Substitutions in a nanobody against ribosomal protein L7ae

A protein surface that mixes exposed leucines with lysines and other polar groups poses a chemical problem: a binder must cover the hydrocarbon while compensating any polar group that it takes out of water. This mostly helical site on the 50S ribosomal protein L7ae from Eubacteriales is such a surface.

Target sequence: MLNKEKAASLLGLAMKAGQVVSGEFSAEKTIRSGKAHLVILSEDASENTRKKFTNMAVWYKVPVTEFLPKADLGRRIGKGERSVAAVTDKNLAEAIKKQLGIQTEA

Starting nanobody: QWQLVESGGGLVQAGGSLRLSCTASGFTISTYLMGWYRQTAGNEREWVAFIAKDGDAYYADSVKGRFTISRDNAKNTVYLQMNSLKPEDTAVYYCAALNDDDYDMSWGQGTPVTVSS

A model of the two together, with the target as the first chain:
């Protein structure tokens, strides 16, 4: 069962743990370096941003999901609007994936 | 006038155990996400564990399987049971109360833990 509010709360926890990077530059660097364990695209990300980060996440075998409008994604991590974020802790990423119904890729 | 007060720190041999306590006053922990962080000299504070309002617990990889966070809302207290301690666990341990609607955190004063080899 999906629990989107719990997923959003866990994202905020991940940021308080120092385990979230946000913005296109930081997220790209984090994905390419192998430190990302979940990529979150805002529901209203531009087509160009969505395509870029979906393709990058698939190539690097990082789970990716569309979740939250830009305003809410930014708010949950204490930032302005954000189109993309990456979670860098495996355990917190798995907890968020569980609430969103995202299967782990092996 | 709310406070978080940590206790239970001290000196312990590698392989040993300690239980840290964090008691809140002036507010009720039952409505907060509670956590533990630790800090070594010259470094930033590092996340150790969180416990959600519903009791779900989350751990950093470095402590998972060795540390257990718990809460006792009736005593307004959060615990960190630290087993199989290593010299790398030496730090000042801080309790934190977290609000997920707001980036700010309330901190305790810290309790030092030293693990000797």
């Amino acid at each position: 069962m999906l629990n989107k509010e719990k997923a959003a709360s866990l994202l905020g926890l991940a940021m308080k743990a120092g385990q979230v990077v946000s913005g296109e530059f930081s997220a790209e660097k984090t994905i390419r370096s192998g430190k990302a364990h979940l990529v979150i695209l805002s529901e209203d990300a531009s087509e160009n941003t969505r395509k870029k980060f979906t393709n990058m996440a698939v190539w690097y075998k990082v789970p990716v999901t569309e979740f939250l409008p830009k305003a809410d994604l930014g708010r949950r991590i204490g930032k302005g609007e954000r189109s993309v974020a990456a979670v860098t802790d495996k355990n917190l990423a798995e907890a968020i994936k569980k609430q969103l119904g995202i299967q782990t890729e092996a | 006038q709310w406070q978080l007060v940590e206790s239970g720190g001290g000196l312990v041999q590698a392989g040993g155990s300690l239980r840290l306590s964090c008691t809140a006053s002036g507010f009720t922990i039952s409505t907060y996400l509670m956590g533990w962080y630790r800090q070594t000299a010259g470094n930033e504070r590092e996340w150790v564990a969180f416990i959600a309002k519903d009791g779900d617990a989350y751990y950093a990889d470095s402590v998972k399987g060795r540390f257990t966070i718990s809460r006792d809302n009736a005593k307004n207290t959060v615990y960190l049971q630290m087993n199989s301690l290593k010299p790398e666990d030496t730090a000042v341990y801080y309790c934190a109360a977290l609000n997920d609607d707001d980036y700010d955190m309330s901190w305790g004063q810290g309790t030092p833990v030293t693990v000797s080899s």

At the start, the binder's Leu33, Trp47, Phe50 and Tyr58 cover a nonpolar patch formed by the target's Leu10, Leu13, Ala17, Leu92 and Ala95. Aspartates in the binding loop CDR2 pair with target Lys6, while the CDR3 loop meets target Lys16.

All structures and outcomes here are computed, so a model's judgment of the interface, not an experiment, settles each comparison. Each trial modifies the best design so far, called the incumbent, and only an improvement is carried forward.

Trial 1 makes p.Tyr58Met in CDR2, where the tyrosine rests against target Leu10, Leu92 and Ala95. The variant is far less likely to bind, by the model. No reliable placement on the target emerges, so the reason is uncertain, but a flexible methionine may fit this patch poorly.

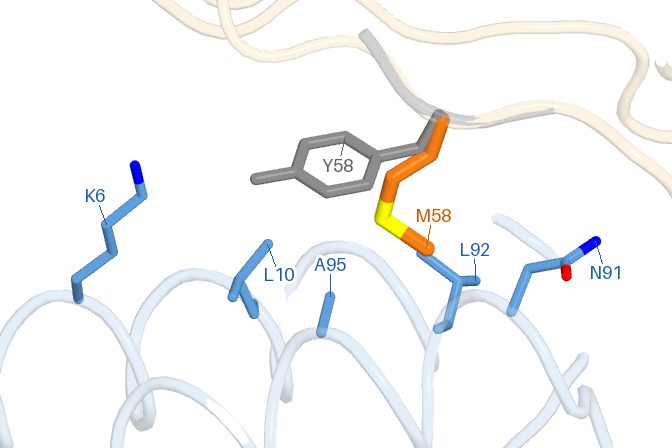
The p.Tyr58Met variant is overlaid on the earlier pose, with the old side chain gray, the new one orange, and target residues including Leu10, Leu92 and Ala95 blue. Only one of the repeated predictions is pictured each time, with dashes for its possible hydrogen bonds; the text follows the consensus of the predictions, so the two can differ.

Trial 2 introduces p.Asp54Trp, replacing a CDR2 aspartate that forms a salt bridge with target Lys6. Predicted affinity is higher, and the variant becomes the incumbent. The tryptophan lies against target Lys6, Ser9 and Leu10, while binder Asp56 also loses its bridge to that lysine. Burying surface under a broad ring probably repays the loss of ion pairs, which are often weak in water.

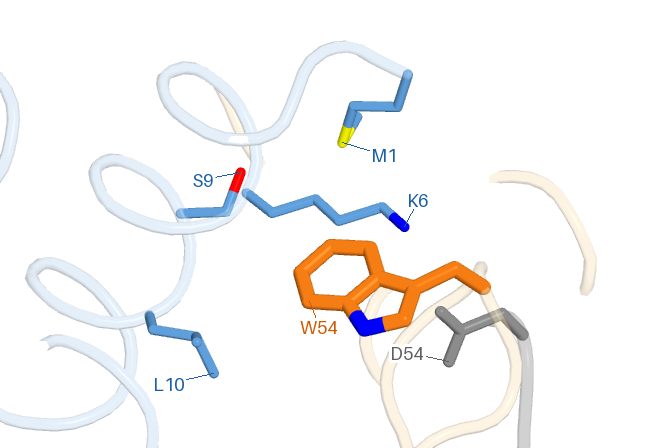
The p.Asp54Trp substitution is shown with target Met1, Lys6, Ser9 and Leu10.

Trial 3 combines p.Asp100Arg/p.Tyr103Ser in CDR3. In the incumbent, Asp100 hydrogen bonds to target Ser9 and has a backbone hydrogen bond with target Arg76, while Tyr103 has one with target Lys16. The pair is computed to be unfavorable. Both new residues only graze the target. Lost hydrogen bonds may be responsible, though neither substitution can be blamed alone.

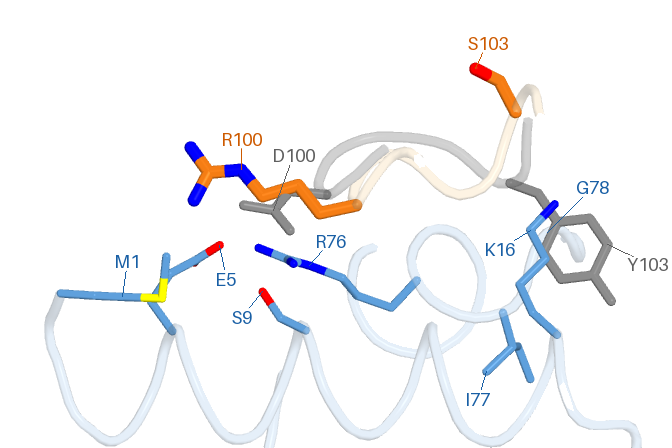
The p.Asp100Arg/p.Tyr103Ser pair appears with target residues including Ser9, Lys16 and Arg76.

In trial 4, p.Asp104Glu lengthens a CDR3 side chain that only brushes target Lys16. Predicted affinity is essentially unchanged, and the incumbent stays. Glutamate makes the same marginal contact, as might be expected of a conservative change at the rim.

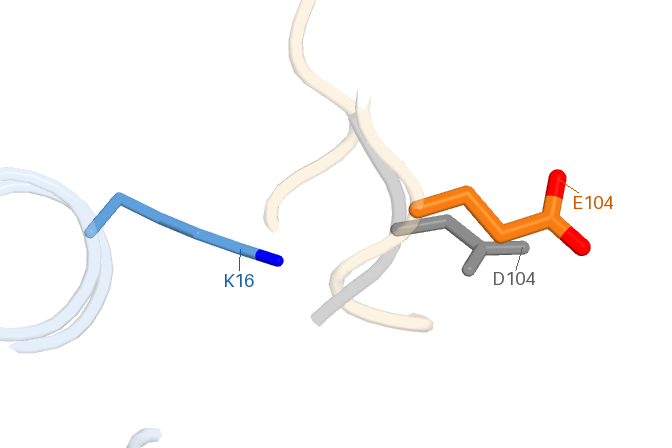
The p.Asp104Glu substitution is drawn beside target Lys16.

Trial 5, p.Phe50Tyr, adds a hydroxyl to a CDR2 ring that sits on target Leu13 and Ala17. This variant is predicted to bind far more weakly. The model cannot place it with confidence, but one possibility is that the hydroxyl finds neither room nor a polar partner.

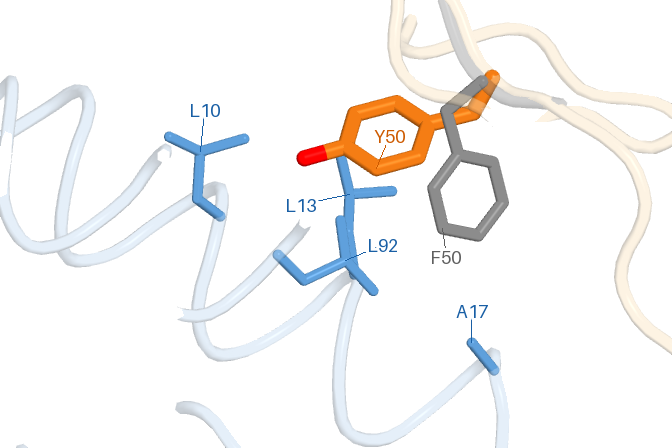
The p.Phe50Tyr variant is overlaid on the earlier pose near target Leu10, Leu13, Ala17 and Leu92.

Trial 6 makes p.Met105Trp in CDR3, where methionine leans on target Lys16. The change is computed to be neutral and is not kept. Tryptophan touches the same lysine, while binder Tyr103 loses its backbone hydrogen bond there. The extra bulk apparently finds nothing more to cover.

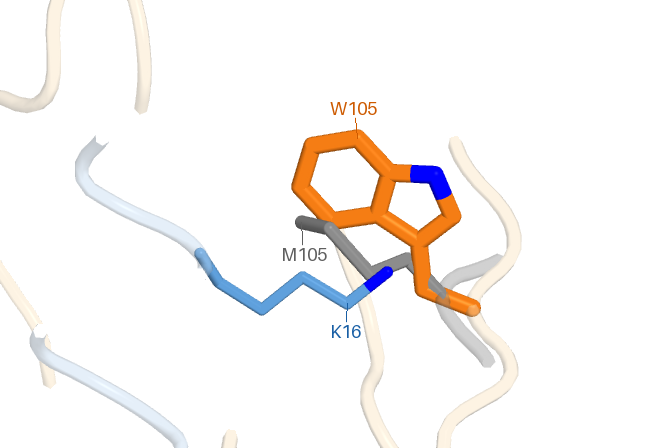
The p.Met105Trp substitution is shown with target Lys16.

Trial 7, p.Phe50Gly, removes the ring that contacts target Leu13 and Ala17. By the model, binding is about as likely as before, so phenylalanine stays. Glycine makes no persistent contact, and the contacts do not explain why this costs so little. Taken with trial 5, the result suggests that this position tolerates a gap better than a larger, more polar ring.

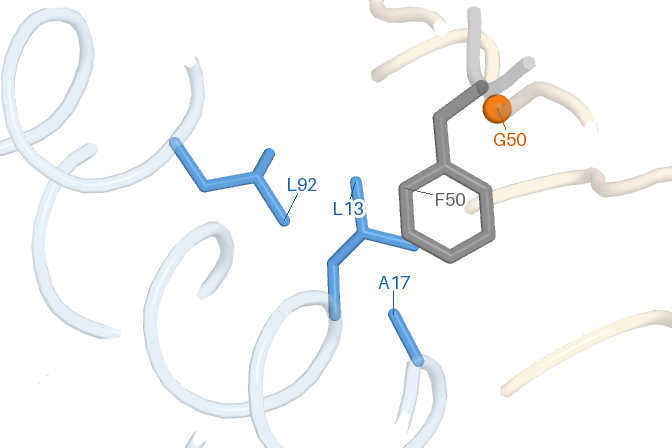
The p.Phe50Gly substitution appears with target Leu13, Ala17 and Leu92.

In trial 8, p.Tyr58Phe takes the hydroxyl from the ring covering target Leu10, Leu92 and Ala95. The substitution is expected to reduce affinity. Phenylalanine keeps those contacts, but binder Asp61 loses a hydrogen bond to target Asn91 and lies near the negative charge of target Asp89. The cost may therefore come from a shift in the neighboring framework.

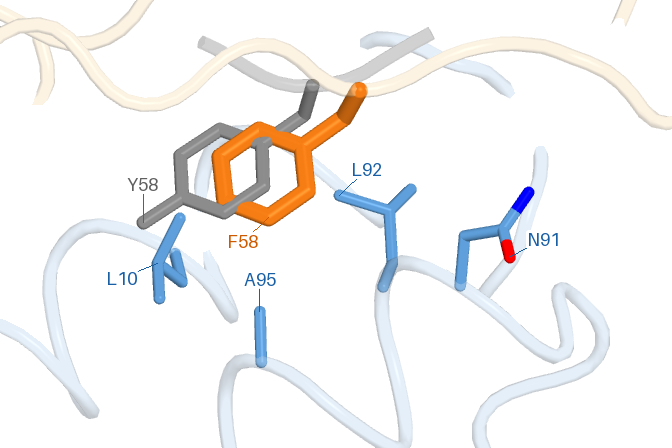
The p.Tyr58Phe substitution is drawn with target Leu10, Asn91, Leu92 and Ala95.

Trial 9 introduces p.Trp54Met where the indole ring spans target Lys6, Ser9 and Leu10. Predicted affinity is much lower, and no dependable bound arrangement is found. Since methionine is also nonpolar, hydrophobicity alone seems insufficient here, and the breadth and rigidity of tryptophan probably matter.

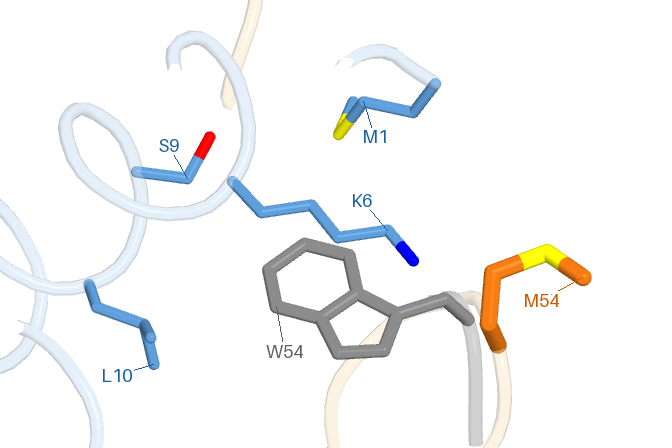
The p.Trp54Met variant is overlaid on the earlier pose near target Met1, Lys6, Ser9 and Leu10.

Trial 10, p.Asn99Glu, alters a CDR3 residue with no lasting target contact. The variant is predicted to bind about as tightly as the incumbent and is set aside. Glu99 gains a backbone hydrogen bond with target Lys16 as binder Tyr103 loses its own, plausibly an even exchange.

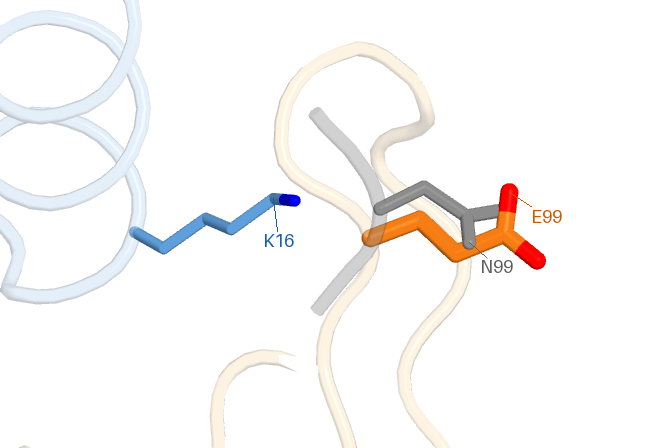
The p.Asn99Glu substitution is shown beside target Lys16.

Trial 11 combines p.Trp54Ser/p.Tyr103Glu, replacing the ring over target Lys6, Ser9 and Leu10 and a residue with a backbone hydrogen bond to target Lys16. The model makes this variant much less likely to bind. Its position on the target is unresolved. A penalty for losing tryptophan would agree with trial 9, but the effects cannot be separated.

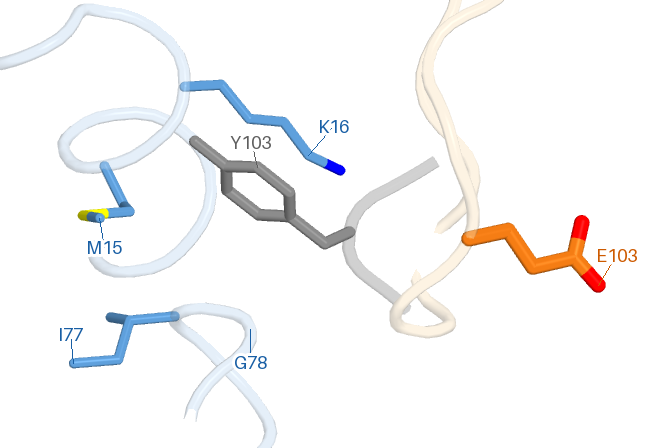
The p.Tyr103Glu substitution is overlaid on the earlier pose near target Met15, Lys16, Ile77 and Gly78.

Trial 12 makes p.Lys53Glu/p.Tyr103Gly. Lys53 in CDR2 has no consistent target partner, whereas Tyr103 has its backbone bond with target Lys16. Together the substitutions are expected to reduce affinity. Glu53 also lacks a partner and Gly103 preserves the bond, so the contacts offer no explanation. A looser loop or the reversed charge could contribute.

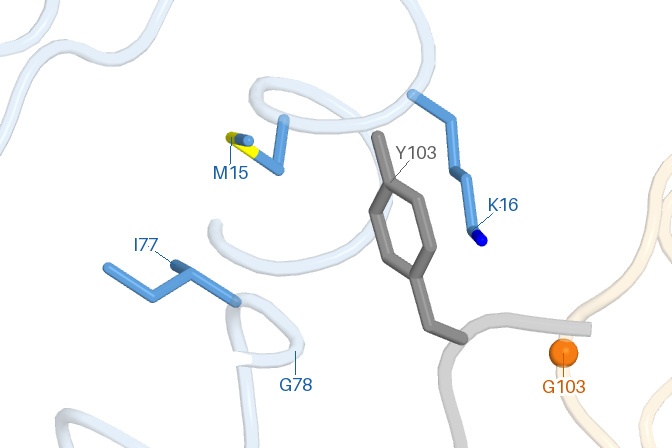
The p.Tyr103Gly substitution appears with target Met15, Lys16, Ile77 and Gly78.

In trial 13, p.Leu98Thr replaces a CDR3 leucine that touches target Leu13 and Lys16. The variant is predicted to bind more tightly and becomes the incumbent, retaining Trp54. Threonine gives up target Leu13 but stays against the lysine and hydrogen bonds to it, while binder Tyr103 loses its backbone bond. A small side chain offering both packing and a polar group seems to suit this spot.

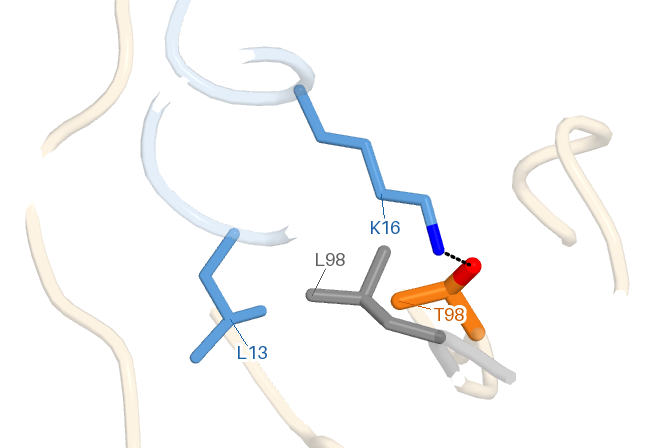
The p.Leu98Thr substitution is drawn with target Leu13 and Lys16.

Trial 14, p.Asp100Gln, neutralizes a residue that rests on target Ser9 and hydrogen bonds to it. Predicted affinity is lower. Glutamine only skims target Ser9, Leu13 and Arg76, and binder Tyr59 loses a backbone hydrogen bond with target Asn91. Binder Asp61 and Asp101 also approach the like charges of target Asp89 and Glu5, respectively. The short aspartate may help seat the binder, which would fit trial 3.

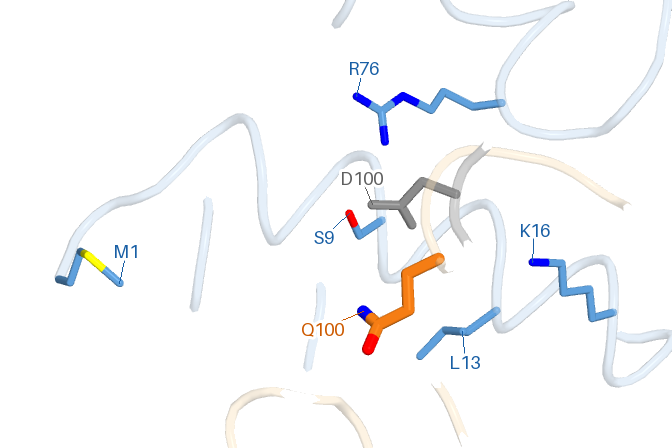
The p.Asp100Gln substitution is shown with target residues including Ser9, Leu13 and Arg76.

Trial 15 combines p.Leu33Gln/p.Tyr58Leu. Leu33 in CDR1 contacts target Leu13, and Tyr58 covers target Leu10, Leu92 and Ala95. The pair is computed to be favorable, and both substitutions join the incumbent. Gln33 still meets target Leu13, while Leu58 keeps only target Leu92. These contacts do not account for the gain, and neither substitution can take the credit alone.

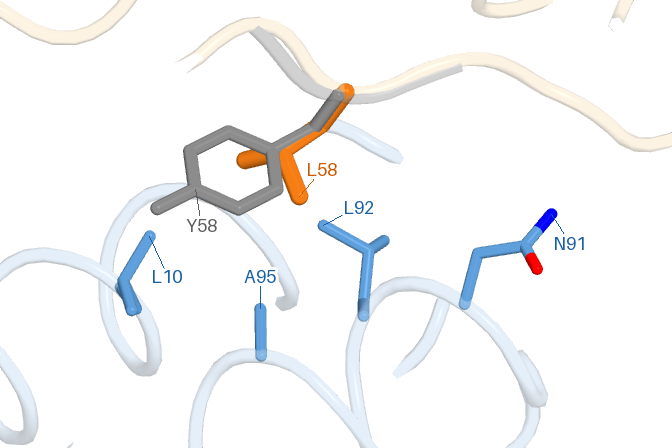
The p.Tyr58Leu substitution appears with target Leu10, Asn91, Leu92 and Ala95.

Trial 16, p.Trp54Asp, puts the starting residue in place of the ring on target Lys6, Ser9 and Leu10. This is expected to reduce affinity sharply. Binder Asp54 and Asp56 regain their salt bridges to target Lys6, and binder Gln33 hydrogen bonds to target Ser9. These polar interactions apparently cannot replace the packing of the indole.

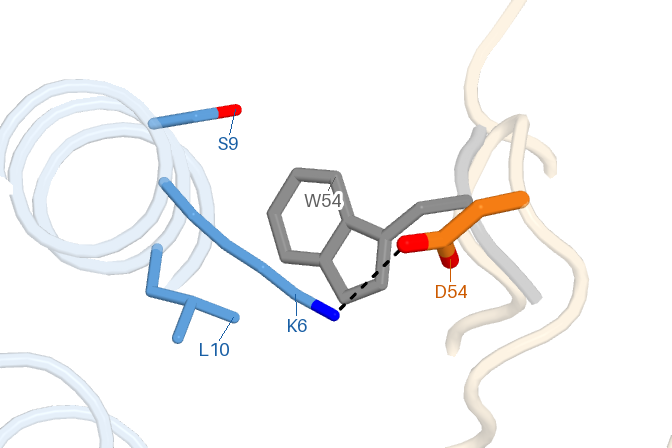
The p.Trp54Asp substitution is drawn with target Lys6, Ser9 and Leu10.

In trial 17, p.Trp54Glu exchanges the same ring, with the same contacts, for a longer acid. The change is computed to be strongly unfavorable. Binder Asp56 and Gln33 gain the bonds seen in trial 16, but Glu54 holds no stable contact. Lost packing is again the likely cause.

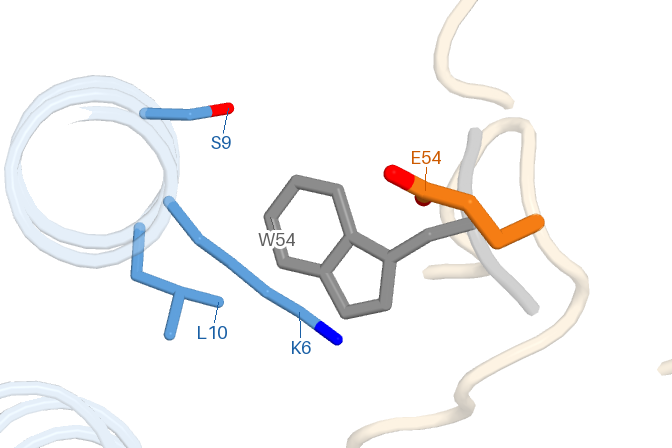
The p.Trp54Glu substitution is shown with target Lys6, Ser9 and Leu10.

The best design of the series is the incumbent from trial 15, carrying p.Leu33Gln/p.Asp54Trp/p.Tyr58Leu/p.Leu98Thr. It is predicted to bind far more tightly than the start, and its interface is modelled with confidence.

Final sequence: QWQLVESGGGLVQAGGSLRLSCTASGFTISTYQMGWYRQTAGNEREWVAFIAKWGDALYADSVKGRFTISRDNAKNTVYLQMNSLKPEDTAVYYCAATNDDDYDMSWGQGTPVTVSS

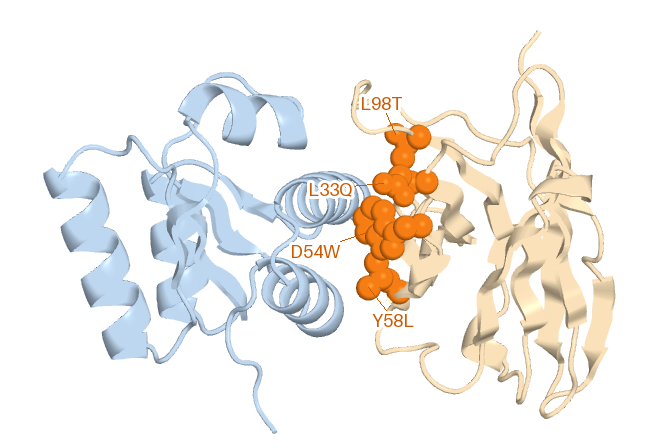
The final complex shows the target in pale blue and the binder in pale orange, with side chains that differ from the start as orange spheres.

Against this target, the predictions most clearly favor a broad aromatic side chain, tryptophan, at binder position 54, covering target Lys6, Ser9 and Leu10. They also favor a small hydrogen-bonding threonine at position 98 beside target Lys16, and aspartate at position 100, which in the final model bonds to target Ser9 and pairs with target Arg76 despite the nearby target Glu5. Binder Gln33 and Leu58 are favored as a pair, joining Trp47 and Phe50 over the nonpolar patch. Around them, binder Tyr37 hydrogen bonds to the backbone of target Lys16, and binder Tyr59, Asp61 and Lys64 bond to target Asn91, although no trial varies these residues.

The predictions argue against acids or methionine at binder position 54, tyrosine at 50, glutamine at 100, and methionine or phenylalanine as lone replacements for Tyr58. Every paired change that removes binder Tyr103 is also disfavored, though its own share is unknown. The substitutions tried at binder positions 99, 104 and 105, like glycine at 50, leave predicted affinity about where it is.